The starting design is a nanobody modelled against a bacterial protein with a putative thioesterase domain.

Target sequence: MKGQSLNEQAVQQYLYDHIPLSRAMQVEVSSVQPDEVILSAPLAPNINHQKTVFGGSASAVAILAAWSLLHVRLDAAGIKSQLVIQSNTMQYELPISGTFTARATIAEPAAWQRFVRTFERRGRARISVTSVLEYEGRQAGCLQGEFVALAPVAN

Starting nanobody: QVQLVESGGGLVQPGGSLRLSCAASGFTFYYVPFGWYRQAPGKQRELVARFISPNIVEYADSVKGRFTISGDNAKNTVYLQMNSLKPEDTAVYYCNAEKFDLGDIDDYEDYWGQGTQVTVSS

Co-folded model of the target and the binder:
Amino acid sequence: MKGQSLNEQAVQQYLYDHIPLSRAMQVEVSSVQPDEVILSAPLAPNINHQKTVFGGSASAVAILAAWSLLHVRLDAAGIKSQLVIQSNTMQYELPISGTFTARATIAEPAAWQRFVRTFERRGRARISVTSVLEYEGRQAGCLQGEFVALAPVAN
Amino acid sequence: QVQLVESGGGLVQPGGSLRLSCAASGFTFYYVPFGWYRQAPGKQRELVARFISPNIVEYADSVKGRFTISGDNAKNTVYLQMNSLKPEDTAVYYCNAEKFDLGDIDDYEDYWGQGTQVTVSS
Repeated sequence: MKGQSLNEQAVQQYLYDHIPLSRAMQVEVSSVQPDEVILSAPLAPNINHQKTVFGGSASAVAILAAWSLLHVRLDAAGIKSQLVIQSNTMQYELPISGTFTARATIAEPAAWQRFVRTFERRGRARISVTSVLEYEGRQAGCLQGEFVALAPVAN
Repeated sequence: QVQLVESGGGLVQPGGSLRLSCAASGFTFYYVPFGWYRQAPGKQRELVARFISPNIVEYADSVKGRFTISGDNAKNTVYLQMNSLKPEDTAVYYCNAEKFDLGDIDDYEDYWGQGTQVTVSS
């Protein structure tokens, strides 16, 4: 059927196959929607010396959620590109002492449309993605990520 | 130091074919949009073909179906295959690249080769 999108299982397999750290962190893909991706990760492989989630793991899972959202949308749009992170800012707001989630969204629909138009015109484009960490029903952190889609030259 | 070097031009009869090459040094074409332009005597430089992405390649109307733009990442070289050549294709052909840094994709530099002459004459 035309219009099939990557589902949770496909995204999780892609992450594990191509980003081995995602398997080591035991990242799971909880939800894939057109405008939202949610990843989860447990405490144990991501624990620090104070028995909370290591800040590096928290930011990595937030980045992976944002990356996964863009990956899913680019795939659904049929856009062949390589997706890389350019920069990010991470706010650590509350300690996390158990399983947590990262919820990635793009703040406005027009940003996506501009991103696609720019890529189609220039072979490269930048977009900002927000990824919110949640633990026990509260926001524990927030990442703003700047991502770039690049067009590889054909062989 | 960035350099683009075209080759493969020459004299060919109408209906013939040529393959132009553009080799880069000082950067790689891997993520870089590139194109071919030409300039005939007394005319302005015009677009021939521009590779933006695997999904988006632009050709001038006058060359569609006859010319093909392509690239070879392993050789850091891009090509223009020119078939069914006509006298009006006579020009100096230039390779172009839009080199940018990942940290500032909006600020790019155009690089140009010195050109290679293509002459189509009976």

Residues are numbered sequentially along each chain, without an antibody numbering scheme. The binder's CDR1 lies against the target's tail at L150–V153, and CDR2 meets the helix at F119–R122 and the loop at K80. CDR3 covers strand residues, including target V84, R124–R126 and V148, and binder E98 forms a salt bridge with target R124.

All structures and binding changes here come from computation, not experiment. Each mutant is compared with the parent, the best design up to that point.

## Mutant 1

I52L and Y108I change binder residues that both rest against target R122. The mutant is predicted to bind worse than the parent, and it has no reliable modelled placement. Shifting the branch at 52 or losing the ring at 108 may spoil the fit around that arginine.

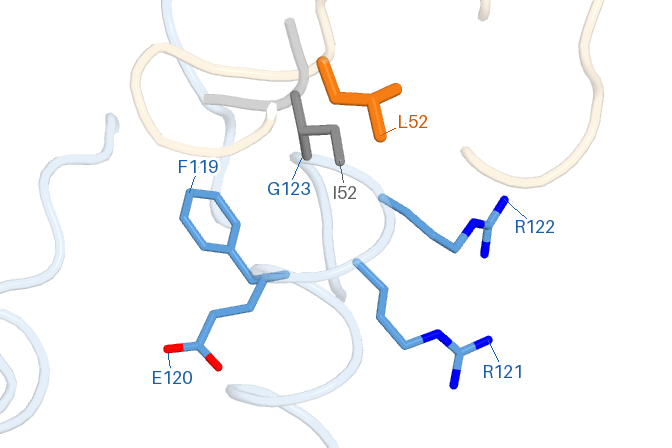
I52L beside target F119–G123, with the old side chain gray, the new one orange and target residues blue. Each close-up shows one of several predicted models, with close polar atoms joined by dashes; the text follows the consensus of the predictions, so the two can differ.

## Mutant 2

P33R replaces a proline grazing target R122 and R124, while E98I replaces the salt-bridge partner of R124. Predicted binding is looser, and the placement is uncertain. Adding a positive charge and removing a negative one plausibly suits these arginines poorly.

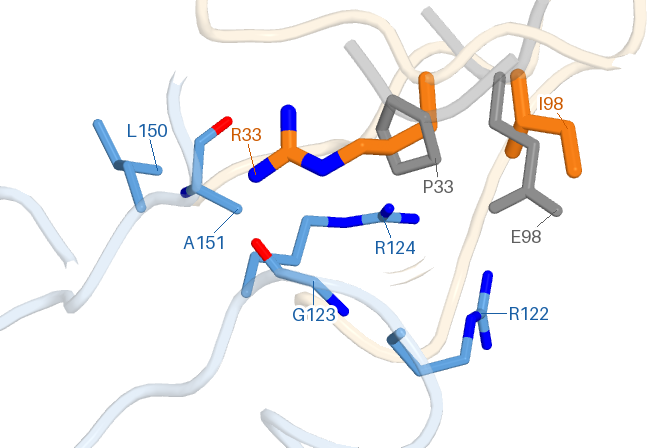
P33R and E98I, overlaid on the parent's pose, near target R122–R124, L150 and A151.

## Mutant 3

G103R alters a glycine that brushes target Q86. I105L alters a side chain lying across target R124, A125, R126 and V148, with its backbone hydrogen-bonded to R124. This binder is expected to grip better and becomes the parent.

L105 keeps the same partners, R103 still only brushes Q86, and contacts shift around the target's tail. Leucine may fit the strand surface better, but the contacts do not clearly explain the gain.

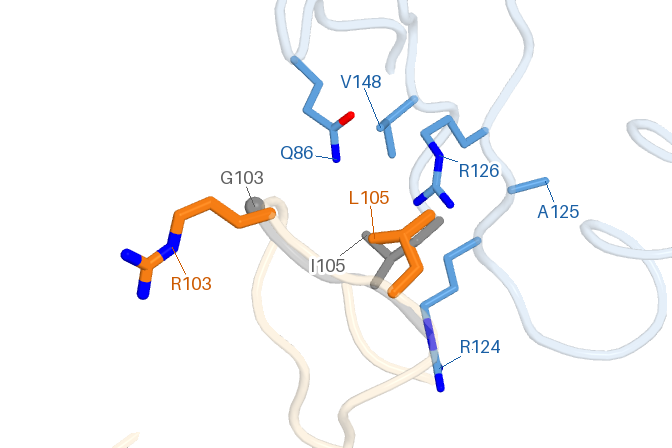
I105L and G103R with target Q86, R124–R126 and V148.

## Mutant 4

Y31F removes the hydroxyl from a ring touching target Q82 and L150. E98R reverses a charge now paired with both target R122 and R124. Against the parent, the pair likely loses on predicted binding, and no dependable pose emerges. Repulsion between arginines is a natural suspect, though Y31F may contribute.

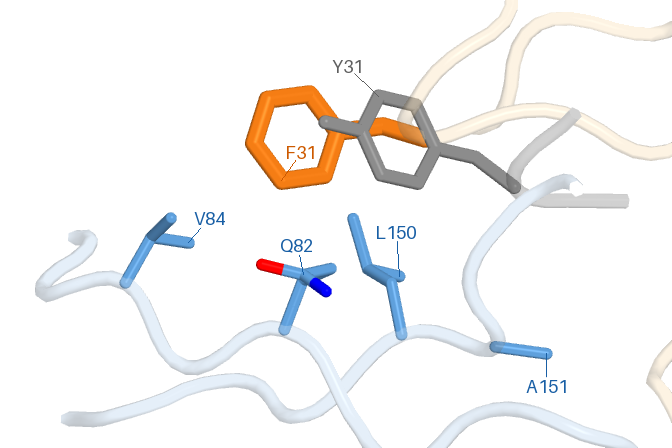
Y31F near target Q82, V84, L150 and A151.

## Mutant 5

Y31F returns with N55Y, D104R and Y108D. Binder Y31 touches target Q82 and L150, N55 hydrogen-bonds to the backbone of target G78, and D104 has no lasting partner. Y108 leans on target R122 and hydrogen-bonds to it.

The prediction is far worse, with the binder's position unresolved. An aspartate at 108 might seem a good match for arginine, but it does not rescue this combination.

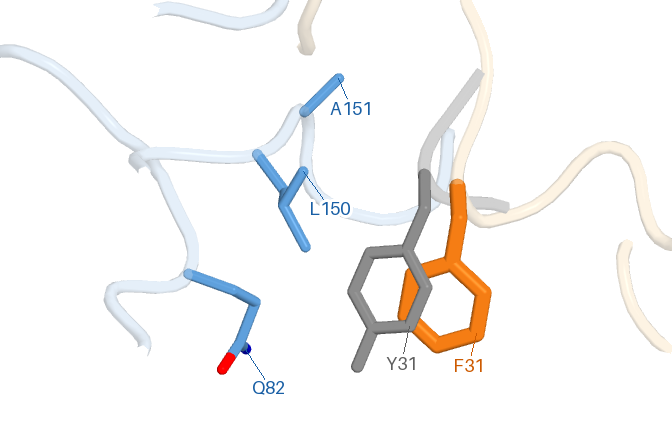
Y31F, overlaid on the parent's pose, near target Q82, L150 and A151.

## Mutant 6

Y31V and Y108R remove the rings against target L150 and R122, respectively. R50K changes a hydrogen-bond donor to the backbone of target R121, and S53G trims a residue skimming target K80 and P152. Modelled binding is looser, without a trustworthy pose. Lost ring surface and another positive charge near R122 could both matter.

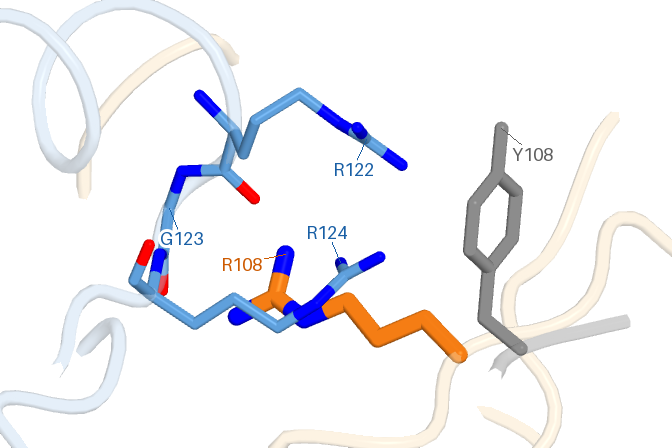
Y108R, overlaid on the parent's pose, near target R122–R124.

## Mutant 7

I52F enlarges a residue lightly touching target F119–G123 and A151, while S53A removes a hydroxyl near target K80 and P152. The predicted grip is much worse, and the model cannot place the binder reliably. Light contact need not mean spare room, and a ring may fit poorly at 52.

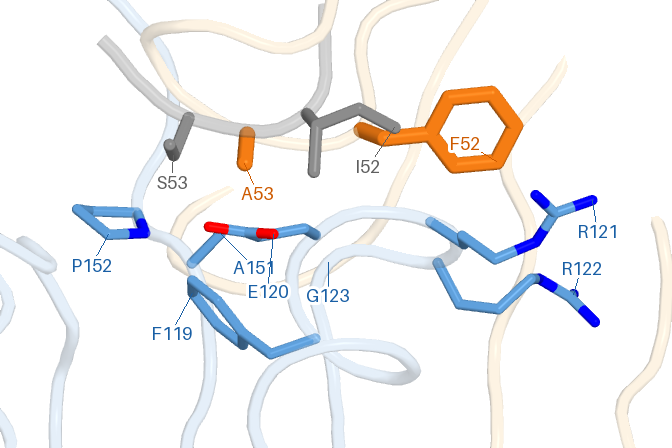
I52F and S53A beside target F119–G123, A151 and P152.

## Mutant 8

P33I replaces the proline skimming target R122–R124, and E58I replaces a glutamate with no persistent contact. The pair likely wins on predicted binding and is carried forward.

Binder I33 and I52 now sit against target G123, and I58 grazes target E120 and R121, although binder R50 loses its hydrogen bond. Glycine leaves backbone exposed for a nonpolar side chain to cover, and E58I may also ease repulsion from E120.

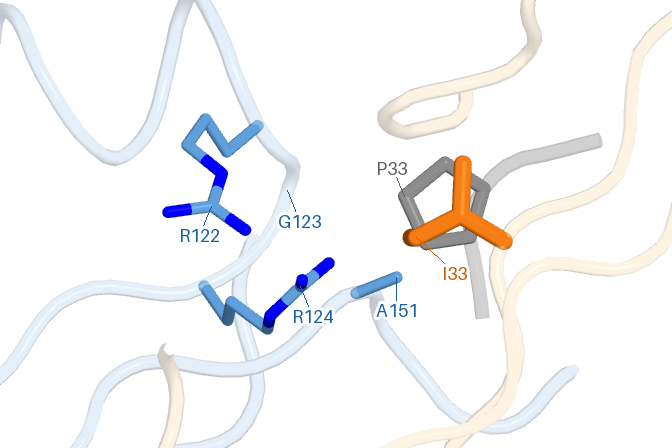
P33I with target R122–R124 and A151.

## Mutant 9

I52Y changes a residue now nestled against target F119, R122 and G123. F100Q replaces the ring lying on target R124 and L150. The computed result is far worse, with no settled pose. Tyrosine may crowd the helix end, while polar glutamine probably covers L150 less well.

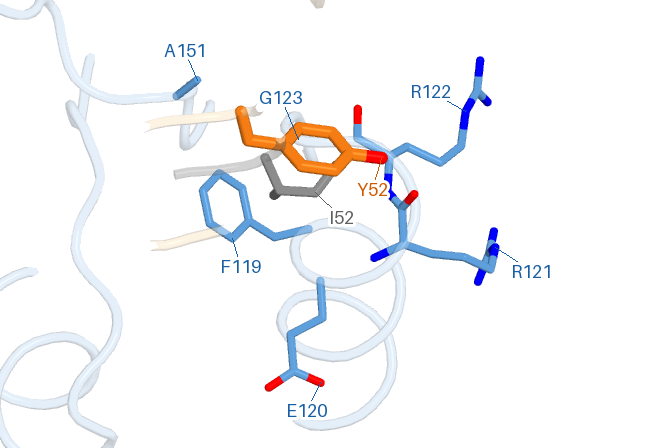
I52Y, overlaid on the parent's pose, beside target F119–G123 and A151.

## Mutant 10

N55L removes an amide that hydrogen-bonds to the backbone of target G78 and touches K80. L105M changes the leucine on target R124–R126 and V148. Binding is predicted to be much looser, and the pose is uncertain. Methionine is nonpolar but longer and more flexible, so it may fit less snugly, though N55L could equally be responsible.

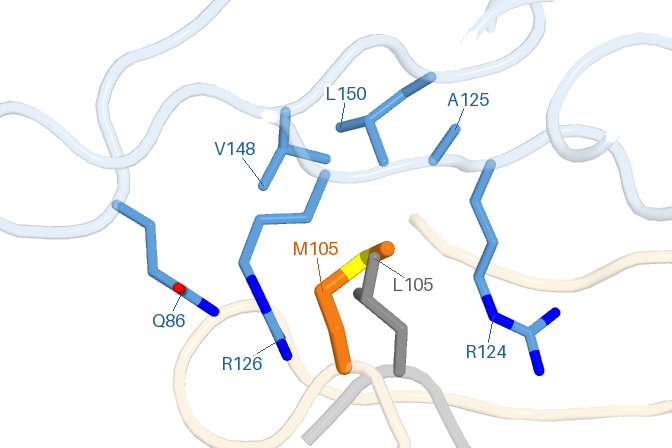
L105M among target Q86, R124–R126, V148 and L150.

## Mutant 11

Y31H and S53Q replace residues resting on target L150 and P152, respectively. The modelled grip is worse.

Yet H31 keeps L150, reaches target V153 and hydrogen-bonds to target Q82 and the A151 backbone. Q53 hydrogen-bonds to the backbone of target G78 and K80, while binder P54 and N55 lose their packing. New hydrogen bonds may fail to repay the cost of taking polar groups out of water.

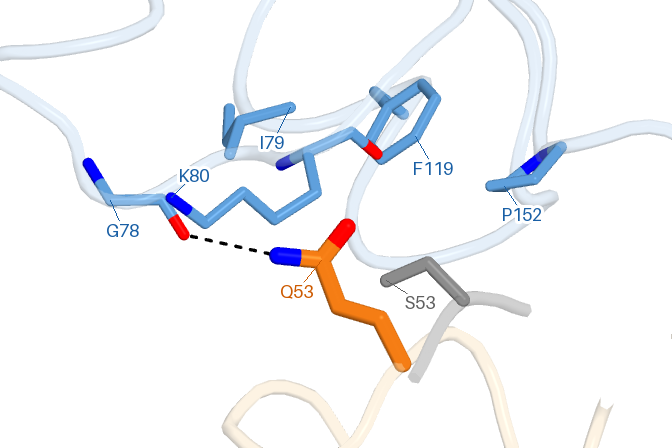
S53Q with target G78–K80, F119 and P152.

## Mutant 12

N55W enlarges the residue at target G78 and K80, and Y108N shrinks one now grazing target R122 and R124. F100P and L105F change the side chains covering target L150 and V148, respectively. The mutant likely loses heavily on predicted binding and has no credible pose. Proline removes a ring's broad surface and constrains the backbone, which may distort CDR3, but no mutation is isolated.

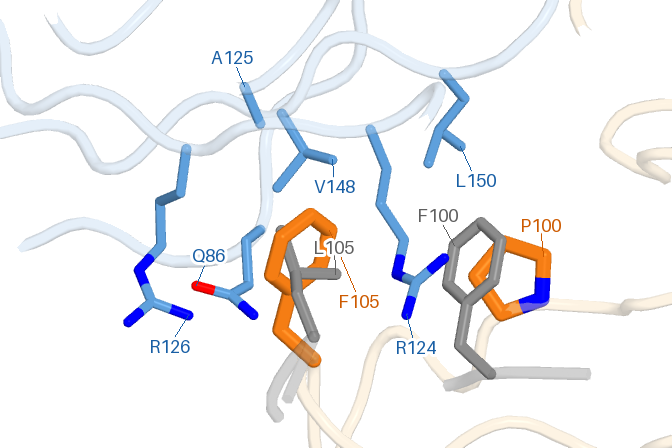
L105F and F100P near target Q86, R124–R126, V148 and L150.

## Mutant 13

N55S shortens the residue at target G78 and K80, and R103A one brushing target Q86. L102V trims a leucine on target V84, V148 and L150, while L105I restores the original residue on target R124–R126 and V148. The prediction is worse.

V102 no longer reaches V148, and S55 only skims its partners. I105 keeps its contacts, A103 gains a backbone hydrogen bond to Q86, and binder D106 pairs with target R126. Thinner nonpolar coverage may outweigh those polar gains.

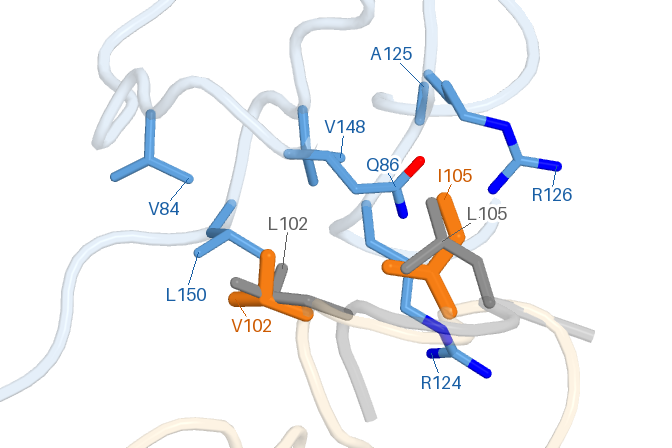
L105I and L102V with target V84, Q86, R124–R126, V148 and L150.

## Mutant 14

S53V changes the residue on target P152, and R103Y the one near target Q86. F100W and L105Y enlarge the side chains on target R124 and its neighbours L150 and V148. Expected binding is far looser, with no convincing placement. Several bulky rings together may overfill the CDR3 interface.

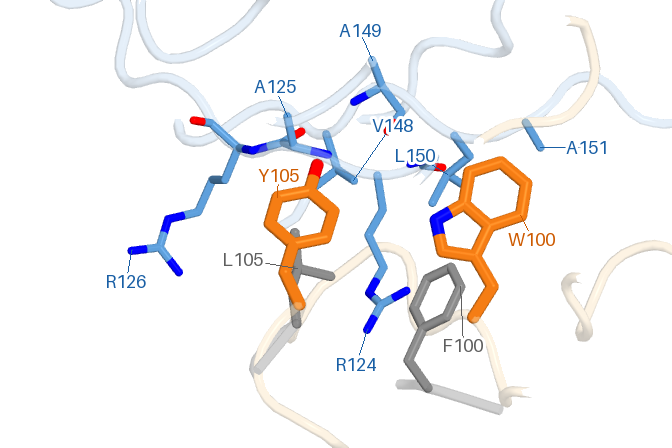
L105Y and F100W, overlaid on the parent's pose, near target G123–R126 and V148–A151.

## Mutant 15

F34M changes a residue with no steady partner, and S53T one on target P152. N55S again shortens the residue at target G78 and K80, while L102I reshapes the one on target V84, V148 and L150. This binder is predicted to grip better and becomes the parent.

T53 now reaches target F119 and A151 as well, plausibly helped by its extra methyl. I102 retains V84, V148 and its backbone bond to target Q86. Neither M34 nor S55 makes lasting contact, so the hydrogen bond at 55 appears dispensable here.

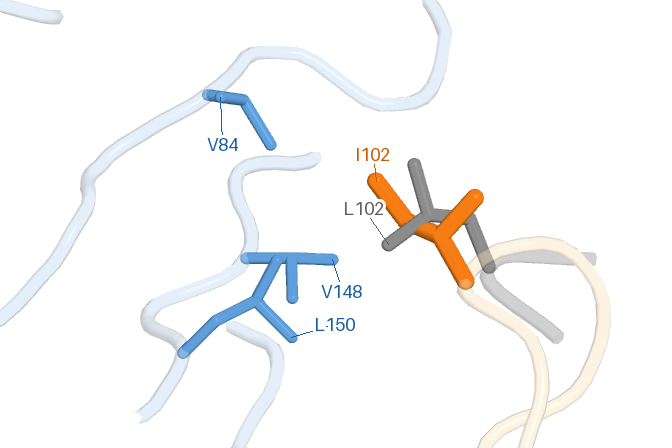
L102I against target V84, V148 and L150.

## Mutant 16

R50S removes a positive charge near target R122 and R124, while Y108K puts one in place of the ring on R122. R103F changes the residue skimming target Q86, and L105V shortens the one on target R124, A125 and V148. The mutant likely loses badly on predicted binding, and its placement is unreliable. Lost packing at 105 and 108 may outweigh any relief of repulsion at 50.

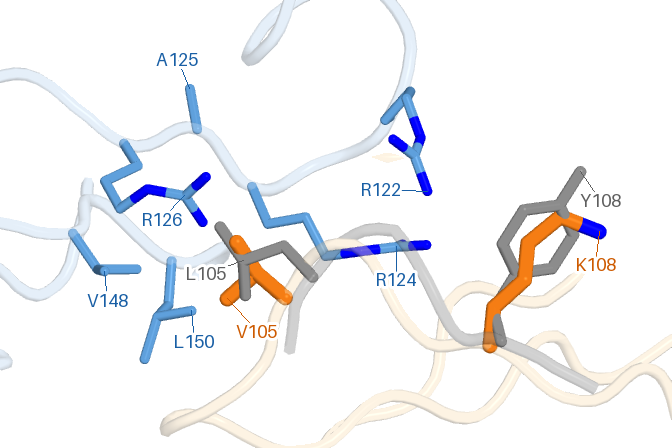
L105V and Y108K near target R122, R124–R126, V148 and L150.

## Mutant 17

V57T, K99A, D101T and D110Y all change residues without steady target contacts. The computed result is better, and all are carried forward.

The new side chains also stay clear of the target, but binder F29 and Y30 gain backbone hydrogen bonds to target N155. The effect is presumably indirect, perhaps through loop shape, and cannot be assigned to one mutation.

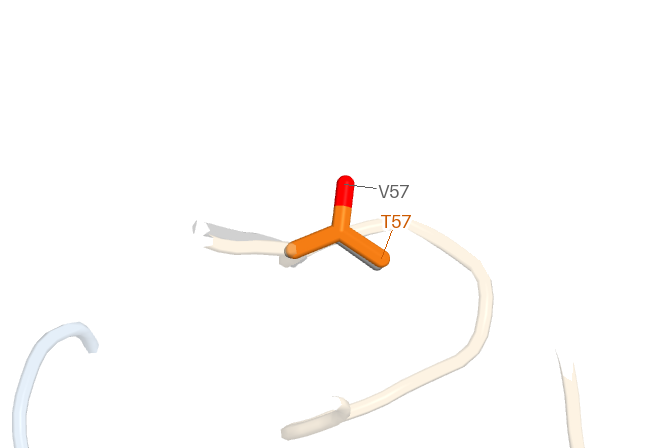
V57T, with no target residue close enough to draw.

## Mutant 18

F27Y adds a hydroxyl to a ring grazing target N155. F100I replaces the ring spanning target R124, L150 and P152. Predicted binding is much looser.

I100 keeps only R124, Y27 has no lasting contact, and the bonds from binder F29 and Y30 to N155 disappear. Isoleucine seems too small to bridge this patch, though F27Y may also unsettle CDR1.

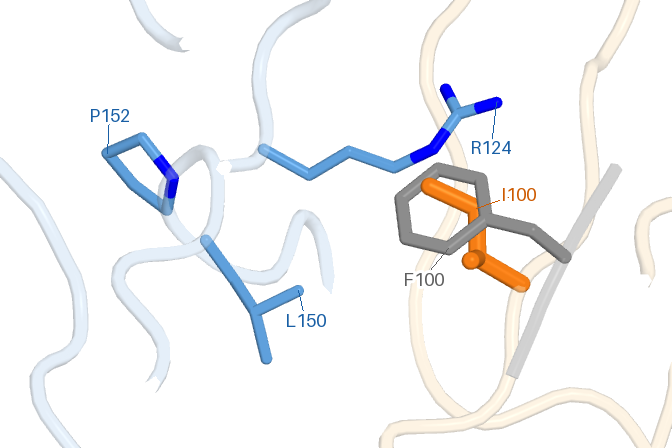
F100I with target R124, L150 and P152.

## What the target favors

The best design is mutant 17, which also carries the mutations of mutants 3, 8 and 15. It is predicted to bind far better than the start, with a confidently modelled interface.

Final nanobody: QVQLVESGGGLVQPGGSLRLSCAASGFTFYYVIMGWYRQAPGKQRELVARFITPSITIYADSVKGRFTISGDNAKNTVYLQMNSLKPEDTAVYYCNAEAFTIRDLDDYEYYWGQGTQVTVSS

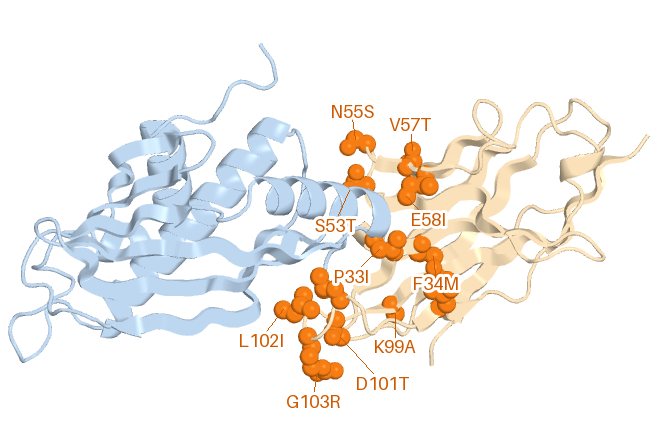
The final complex, with the target pale blue, the binder pale orange and side chains that differ from the start as orange spheres.

The predictions favor closely fitted nonpolar side chains in CDR3: F100 across target R124, L150 and P152, I102 near target L150, and L105 over target R124–R126 and V148. Backbone hydrogen bonds from binder 102 and 105 to target Q86 and R124 hold this loop in place. The target's R122 and R124 appear to want an acidic partner, E98, with the ring of binder Y108 against R122.

At the target's F119–G123, the predictions favor compact branched residues: binder I52, T53, I56 and I58. Along the target's tail, they favor binder Y31 and I33 for packing, and the F29 and Y30 backbone for bonding to N155.

They argue against rings at binder 52 or 105, added positive charge facing the arginines, and trading nonpolar coverage for hydrogen bonds. Every mutant that replaces Y31, I52, E98, F100 or Y108 fares worse, although each carries other mutations too, so these preferences remain inferences.